The target is a bacterial DUF6948 domain-containing protein.

Target sequence: MRPVIITTEFRGVFFGYADDTSGDTVILKNARNCIYWSAATGGFLGLAENGPAAGSRIGARVTQIELRKVTSVSEMTKAAVAAWERETTHVG

Starting minibinder sequence: SRRVELRFKYAIIYFDEALHFYAIEDKEGKVYQGGLTLELAKESLREYIAEGEIPQEVLAELEAQ

Modelled complex:
Amino acid sequence: MRPVIITTEFRGVFFGYADDTSGDTVILKNARNCIYWSAATGGFLGLAENGPAAGSRIGARVTQIELRKVTSVSEMTKAAVAAWERETTHVG
Amino acid sequence: SRRVELRFKYAIIYFDEALHFYAIEDKEGKVYQGGLTLELAKESLREYIAEGEIPQEVLAELEAQ
């Protein structure tokens, strides 16, 4: 499994671990969504390159999610993965 | 670069030309994903308002479009 950022057609932006990312549906393990990012983050490509910048809000971990209508899969840097894994869970 | 599609008192909907996605940005610089189309972005905005992320005043402006 490798870490990826997944976007979906509607509003989904997720970090998680996946094996097969070749189709329109991706099984993502240990996933967390981005609820919103700070402007300094630079969009979902910034989430993959550097991780969420200060002021971003990242959701709780889920063991597994099947994402449908996948629109992009972004490979991640080690620094971005570390930043995502350090994020605390926001409670609304 | 970005193209502002709709401007509200406390938020904007814009198209991010590099990412090819719509986004919603509030007055505090928080950016939310809006989806692939303007209509999906409007629906996303309704949901963000209902969730308390974006002020209710924006809903009246959106529905007056």

All structures here are computer models, and every effect on binding is estimated from them without any experimental test.

Trial 1 makes the swap R7Y in the binder's first strand, where the arginine has no steady contact with the target. The predicted effect is strongly negative. The model can no longer place the binder with confidence. Contacts do not explain this, though the arginine may matter to the binder's own fold.

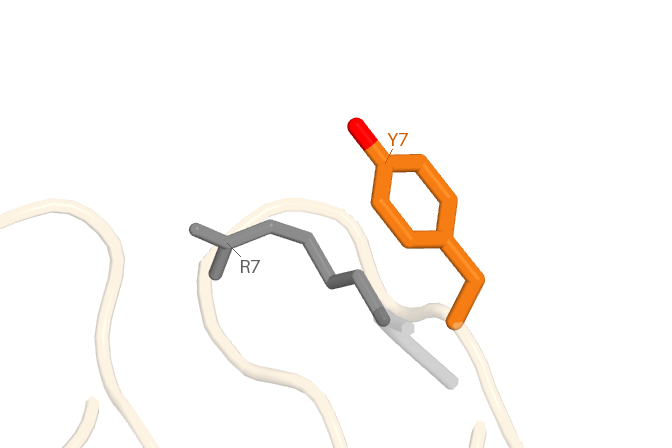
The R7Y swap, with no target residue near enough to draw; close-ups show the old side chain in gray, the new one in orange and target residues in blue. Only one of the repeated predictions is pictured each time, with dashes for its possible hydrogen bonds; the text counts only contacts that most of the models share.

Trial 2 tries Y32S in the binder's fourth strand, where the tyrosine rests against the target's Y36. Here the predicted effect is negative, and the binder's position becomes uncertain. Serine is small and polar, so it probably offers too little greasy surface to the target's ring. It also favors strands less than tyrosine does.

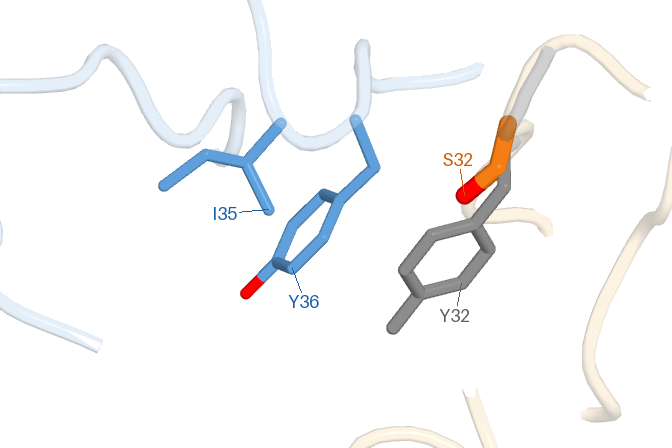
The Y32S swap beside target residues I35 and Y36.

Trial 3 pairs K30L with E53Q. The binder's K30, in the fourth strand, lies against the target's Y36, and its E53, in a loop, forms a salt bridge with the target's R57. Together the swaps have a strongly negative predicted effect, leaving no reliable binding arrangement. Glutamine lacks the charge for the salt bridge, and leucine cannot offer an aromatic ring the positive charge that lysine does. Either loss could be responsible.

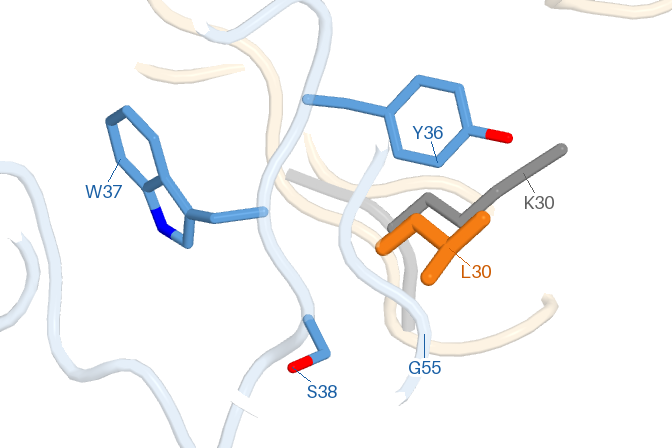
The K30L swap near target residues Y36, W37 and S38.

In trial 4 the swap is Q33M, at a fourth-strand position that touches the target's R11 and V13. The predicted effect is neutral, and the glutamine stays. Methionine keeps both contacts and also reaches the target's F44. The added hydrophobic contact may simply offset the loss of an amide that can form hydrogen bonds.

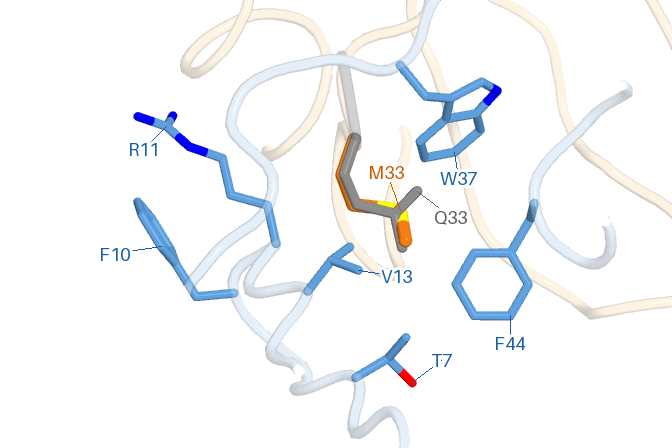
The Q33M swap among target residues R11, V13, W37 and F44.

Trial 5 makes F21H in the binder's third strand, where the phenylalanine sits against the target's F44. The predicted effect is strongly positive, and this becomes the best design so far. Histidine still meets F44 and adds a hydrogen bond to the target's T71. The site lies between an aromatic ring and a hydroxyl group, and it likely rewards a polar ring that can serve both.

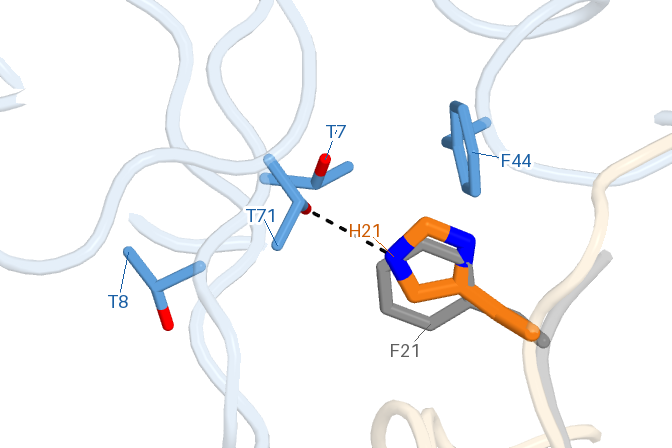
The F21H swap with target residues T7, T8, F44 and T71.

Trial 6 adds L36K to the design carrying F21H. This binder loop leucine touches the target's E9 and T71, and its backbone hydrogen-bonds to that of E9. The swap has a negative predicted effect and is dropped. Lysine retains all of those contacts, while the binder's H21 settles against T71 and its Q33 gains hydrogen bonds to the target's backbone at T8 and G12. The contacts do not account for the decline, and putting a positive charge near E9 is evidently not enough to help.

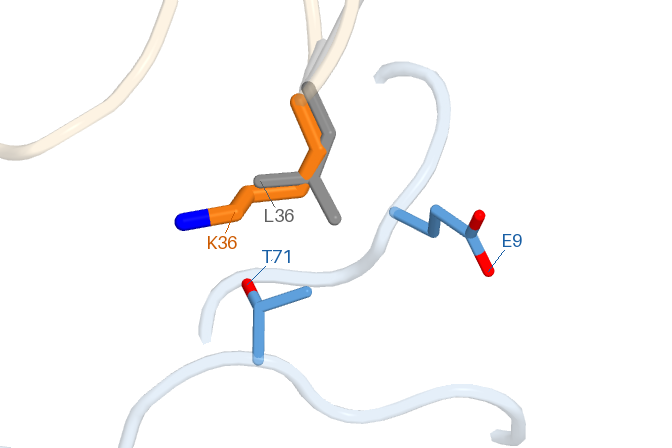
The L36K swap next to target residues E9 and T71.

Trial 7 tests L19D, in a binder loop where the leucine covers the target's G43, F44 and L45. The predicted effect is positive, so L19D joins F21H in the best design so far. Aspartate stays against F44 and L45, and the binder's V31 now touches the target's A39. One possible reason is that these target residues lie at the start of a helix, where free backbone NH groups welcome a negative charge, although no such hydrogen bond appears in this model.

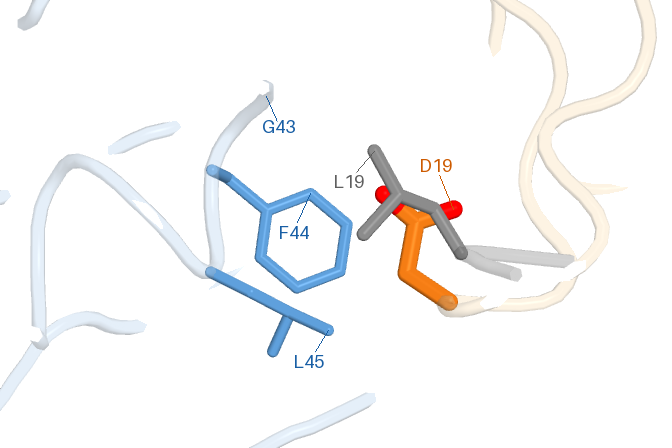
The L19D swap beside target residues G43, F44 and L45.

Trial 8 combines K30H and Q33M. The binder's K30 leans on the target's Y36, and Q33 by now touches the target's R11, V13 and W37. For the pair, the predicted effect is negative. Both new residues keep the old contacts, methionine again reaches F44, and the binder's D19 bonds to the F44 backbone. However, the binder's L36 loses its backbone hydrogen bond to the target's E9, and its Y48 loses a hydrogen bond to R11. Q33M was neutral in an earlier design, which casts suspicion on K30H without proving it responsible.

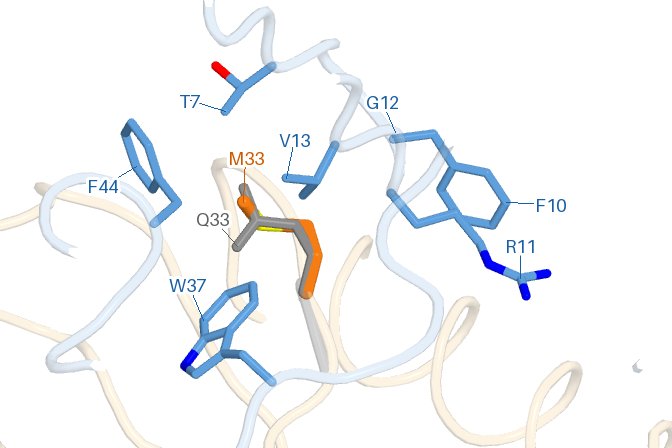
The Q33M swap with target residues R11, V13, W37 and F44.

Trial 9 makes K30L along with E47Q. K30 is the binder lysine against the target's Y36, while E47, in the binder's helix, touches the target's F10 and R11 and forms a salt bridge with the latter. The predicted effect comes out negative. Leucine still meets Y36 and glutamine keeps both neighbors, but the salt bridge becomes an ordinary hydrogen bond, and the binder's V31 leaves the target's A39. Weaker attraction to R11 is a plausible cause, though K30L may contribute.

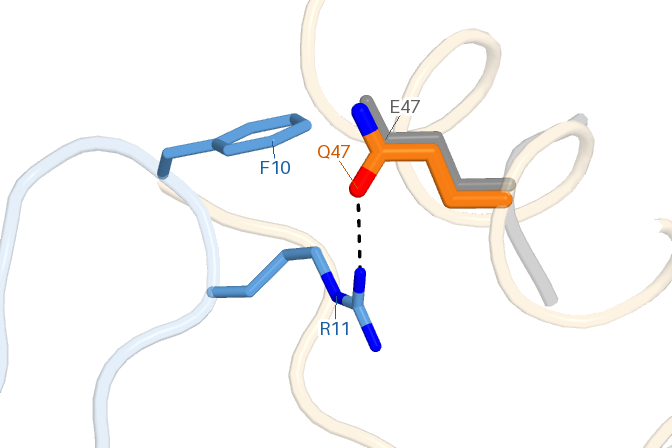
The E47Q swap facing target residues F10 and R11.

Trial 10 makes the single swap E47H, replacing the same glutamate that lies on the target's F10 and pairs with R11. Its predicted effect is strongly negative, and the model finds no dependable placement for the binder. Histidine removes the negative charge and puts a rigid ring where a flexible chain was. Both changes probably suit the space beside R11 poorly.

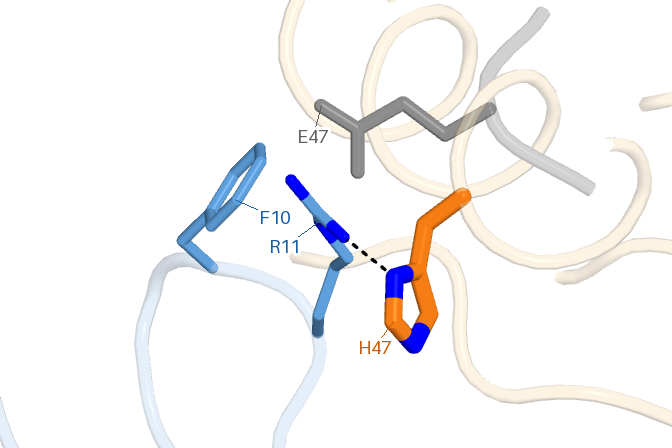
The E47H swap facing target residues F10 and R11.

Trial 11 brings together L36N and E47P. The binder's L36 touches the target's E9 and T71, and E47 supplies its contact with F10 and salt bridge to R11. The combined predicted effect is negative. Asparagine keeps only the backbone bond to E9. Proline touches F10 and R11 without a salt bridge, and the binder's Y48 stops hydrogen-bonding to R11. New contacts, from the binder's S44 to F10 and its E53 to the target's Y36, do not make up the difference. Proline may also distort the helix, but the two swaps cannot be judged separately.

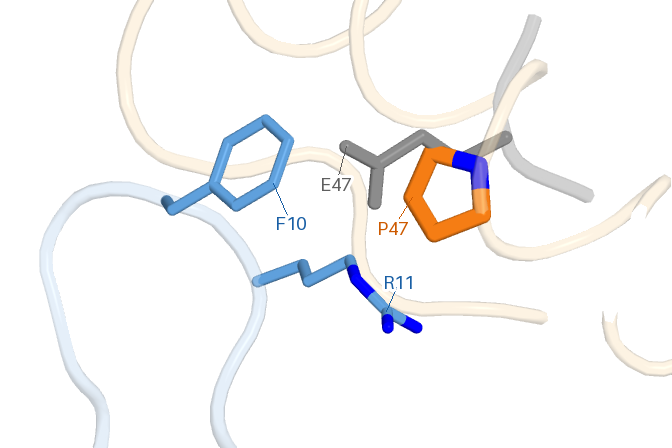
The E47P swap with target residues F10 and R11.

Trial 12 tries S44R in the binder's helix, where the serine sits against the target's R11. The predicted effect is strongly negative. Arginine touches F10 and R11 and hydrogen-bonds to the target's backbone at E9 and F10, and the binder's Q33 bonds to the backbone of T8. Meanwhile Q33 leaves R11, and the binder's G35 and L36 lose their backbone bonds to F10 and E9. The long side chain seems to displace the existing pairing while bringing a positive charge close to R11.

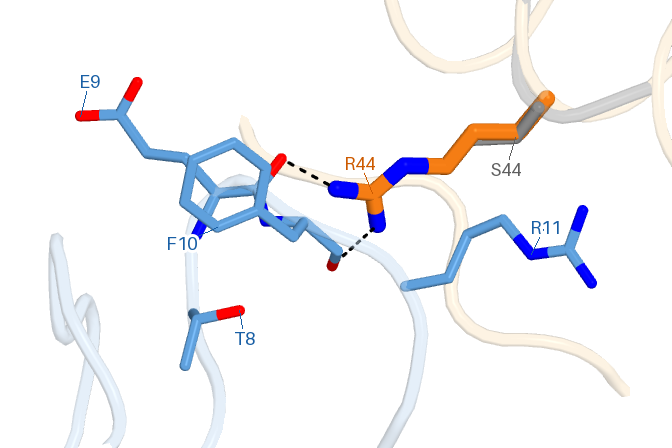
The S44R swap among target residues T8, E9, F10 and R11.

Trial 13 combines H20D with L36K. The binder's H20, in the third strand, has no lasting target contact, while L36 touches the target's E9 and T71 and shares a backbone bond with E9. The predicted effect is positive, and both swaps enter the best design so far, alongside L19D and F21H.

D20 makes no steady contact either, and K36 keeps only T71. The binder's G35 and L40 lose their contacts with the target's F10. The binder's D19, however, trades its packing on L45 for contact with G43 and hydrogen bonds to the target's backbone at F44 and L45. Better seating of D19 at the start of that helix may explain the gain. L36K alone was unfavorable before D19 was present, and H20D is never tested alone, so neither swap can take the credit.

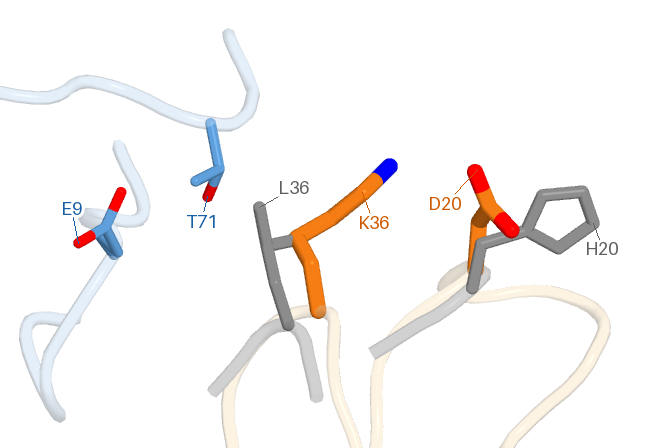
The L36K and H20D swaps, with target residues E9 and T71.

Trial 14 makes Y48H in the binder's helix, where the tyrosine lies along the target's R11. The predicted effect is neutral, and the design keeps Y48. Histidine replaces the packing with a hydrogen bond to R11, which appears to be an even exchange.

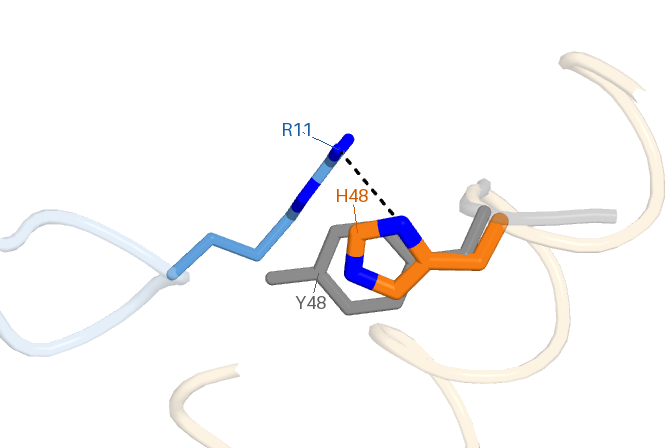
The Y48H swap beside target residue R11.

Trial 15 changes two glutamates in the binder's helix, with E43Y and E51D. E43 rests on the target's F10, and E51 forms a salt bridge with R11. The pair has a negative predicted effect. Both interactions survive, but the binder's S44 parts from R11 and its E47 from F10. A bulkier residue at 43 or a shorter reach at 51 could shift the helix against the target's loop, and this trial cannot tell which.

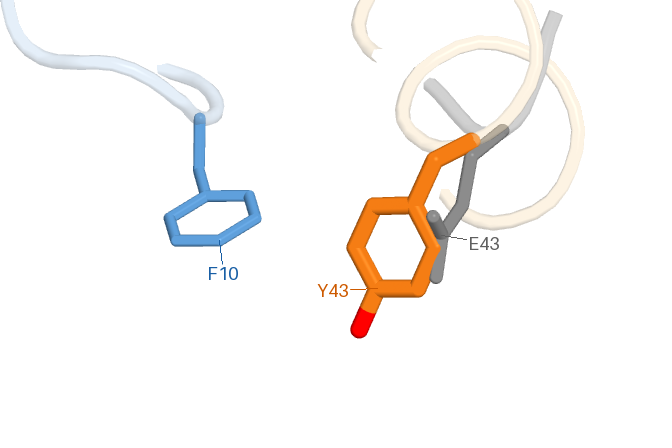
The E43Y swap next to target residue F10.

In trial 16, S44D replaces the binder serine that touches the target's R11. The predicted effect is negative. Aspartate touches R11 but forms no salt bridge. The binder's H21 gains a bond to the target's T8 backbone and its K36 engages E9, while Q33 loses its bonds to the T8 and G12 backbone and L40 leaves E9. Since arginine also fares badly here, the position probably prefers a small, uncharged residue.

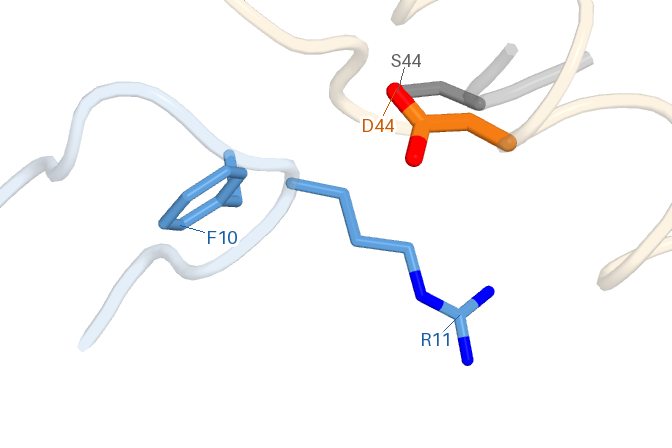
The S44D swap near target residues F10 and R11.

Trial 17 tests G35M in the binder's fourth strand, where the glycine only grazes the target's E9. The predicted effect is strongly negative, with no trustworthy model of the complex. Glycine likely lets the strand approach the target's loop closely, leaving no room for a methionine side chain.

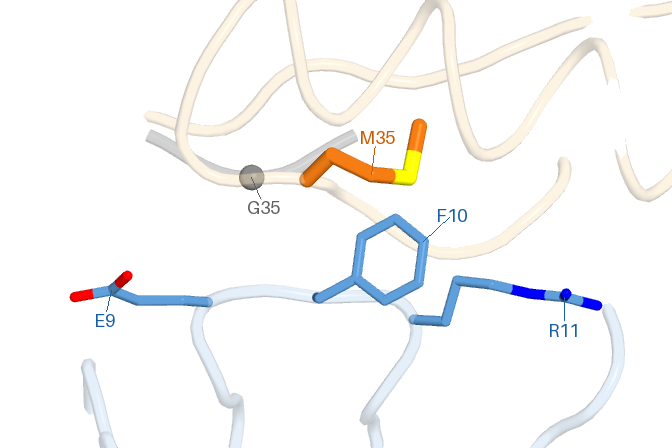
The G35M swap with target residues E9, F10 and R11.

Trial 18 makes Y32V, at the binder tyrosine that lies against the target's Y36. The predicted effect is neutral, so the tyrosine remains. Valine keeps the Y36 contact, while the binder's S44 gains a hydrogen bond to the target's R11 and its Y48 stops packing there. Set beside the serine result, this suggests that a hydrophobic, strand-favoring residue is enough and a ring is optional.

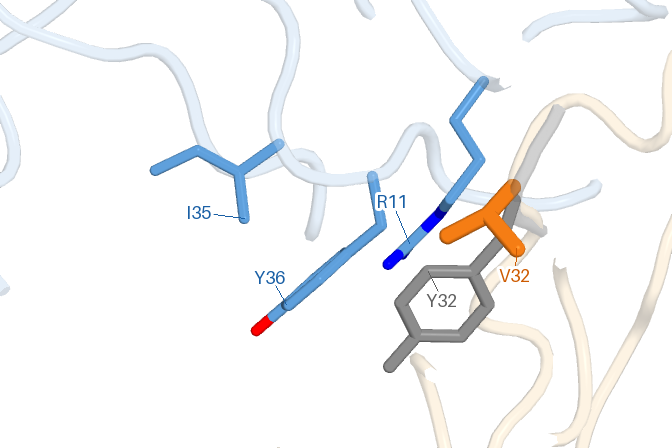
The Y32V swap with target residues R11, I35 and Y36.

The best design overall is the one from trial 13, carrying L19D, H20D, F21H and L36K. Its interface is modeled with confidence, and its predicted binding is much better than that of the starting design.

Final sequence: SRRVELRFKYAIIYFDEADDHYAIEDKEGKVYQGGKTLELAKESLREYIAEGEIPQEVLAELEAQ

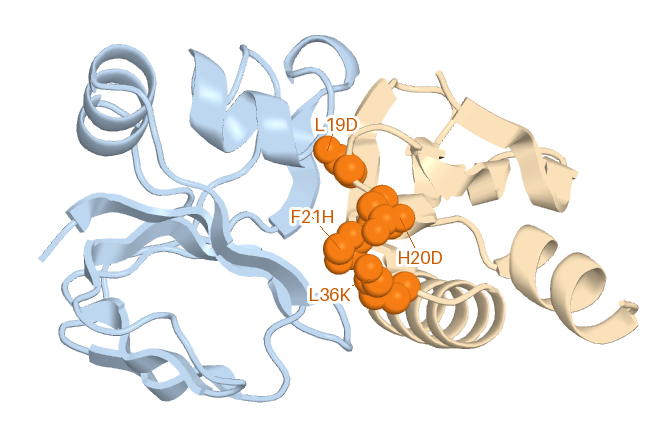
The whole final complex, with the target in pale blue, the binder in pale orange and the side chains that differ from the start as orange spheres.

The predictions favor a binder whose fourth strand pairs with the target's backbone, G29 with A39 and V31 with W37. Along that strand they favor lysine at 30 and tyrosine or valine at 32, both against the target's Y36, glutamine or methionine at 33, and glycine at 35. Near the target's F44, polar partners do well: histidine at binder position 21 also bonds to T71, and aspartate at 19 meets the backbone at the start of the helix. D20 and K36 are supported only as a pair.

Against the target's F10 and R11, the models favor keeping the binder's glutamates at 43, 47 and 51, a small neutral residue at 44, and tyrosine or histidine at 48. E53 pairs with the target's R57. The evidence for K30, E43, E51 and E53 is less direct, because each changes only alongside another swap. The predictions argue against bulk at 35, either charge at 44, serine at 32 and removing the acid at 47. They also caution that a residue away from the target, such as R7, may not be free to change, and that added contacts alone do not make a better design.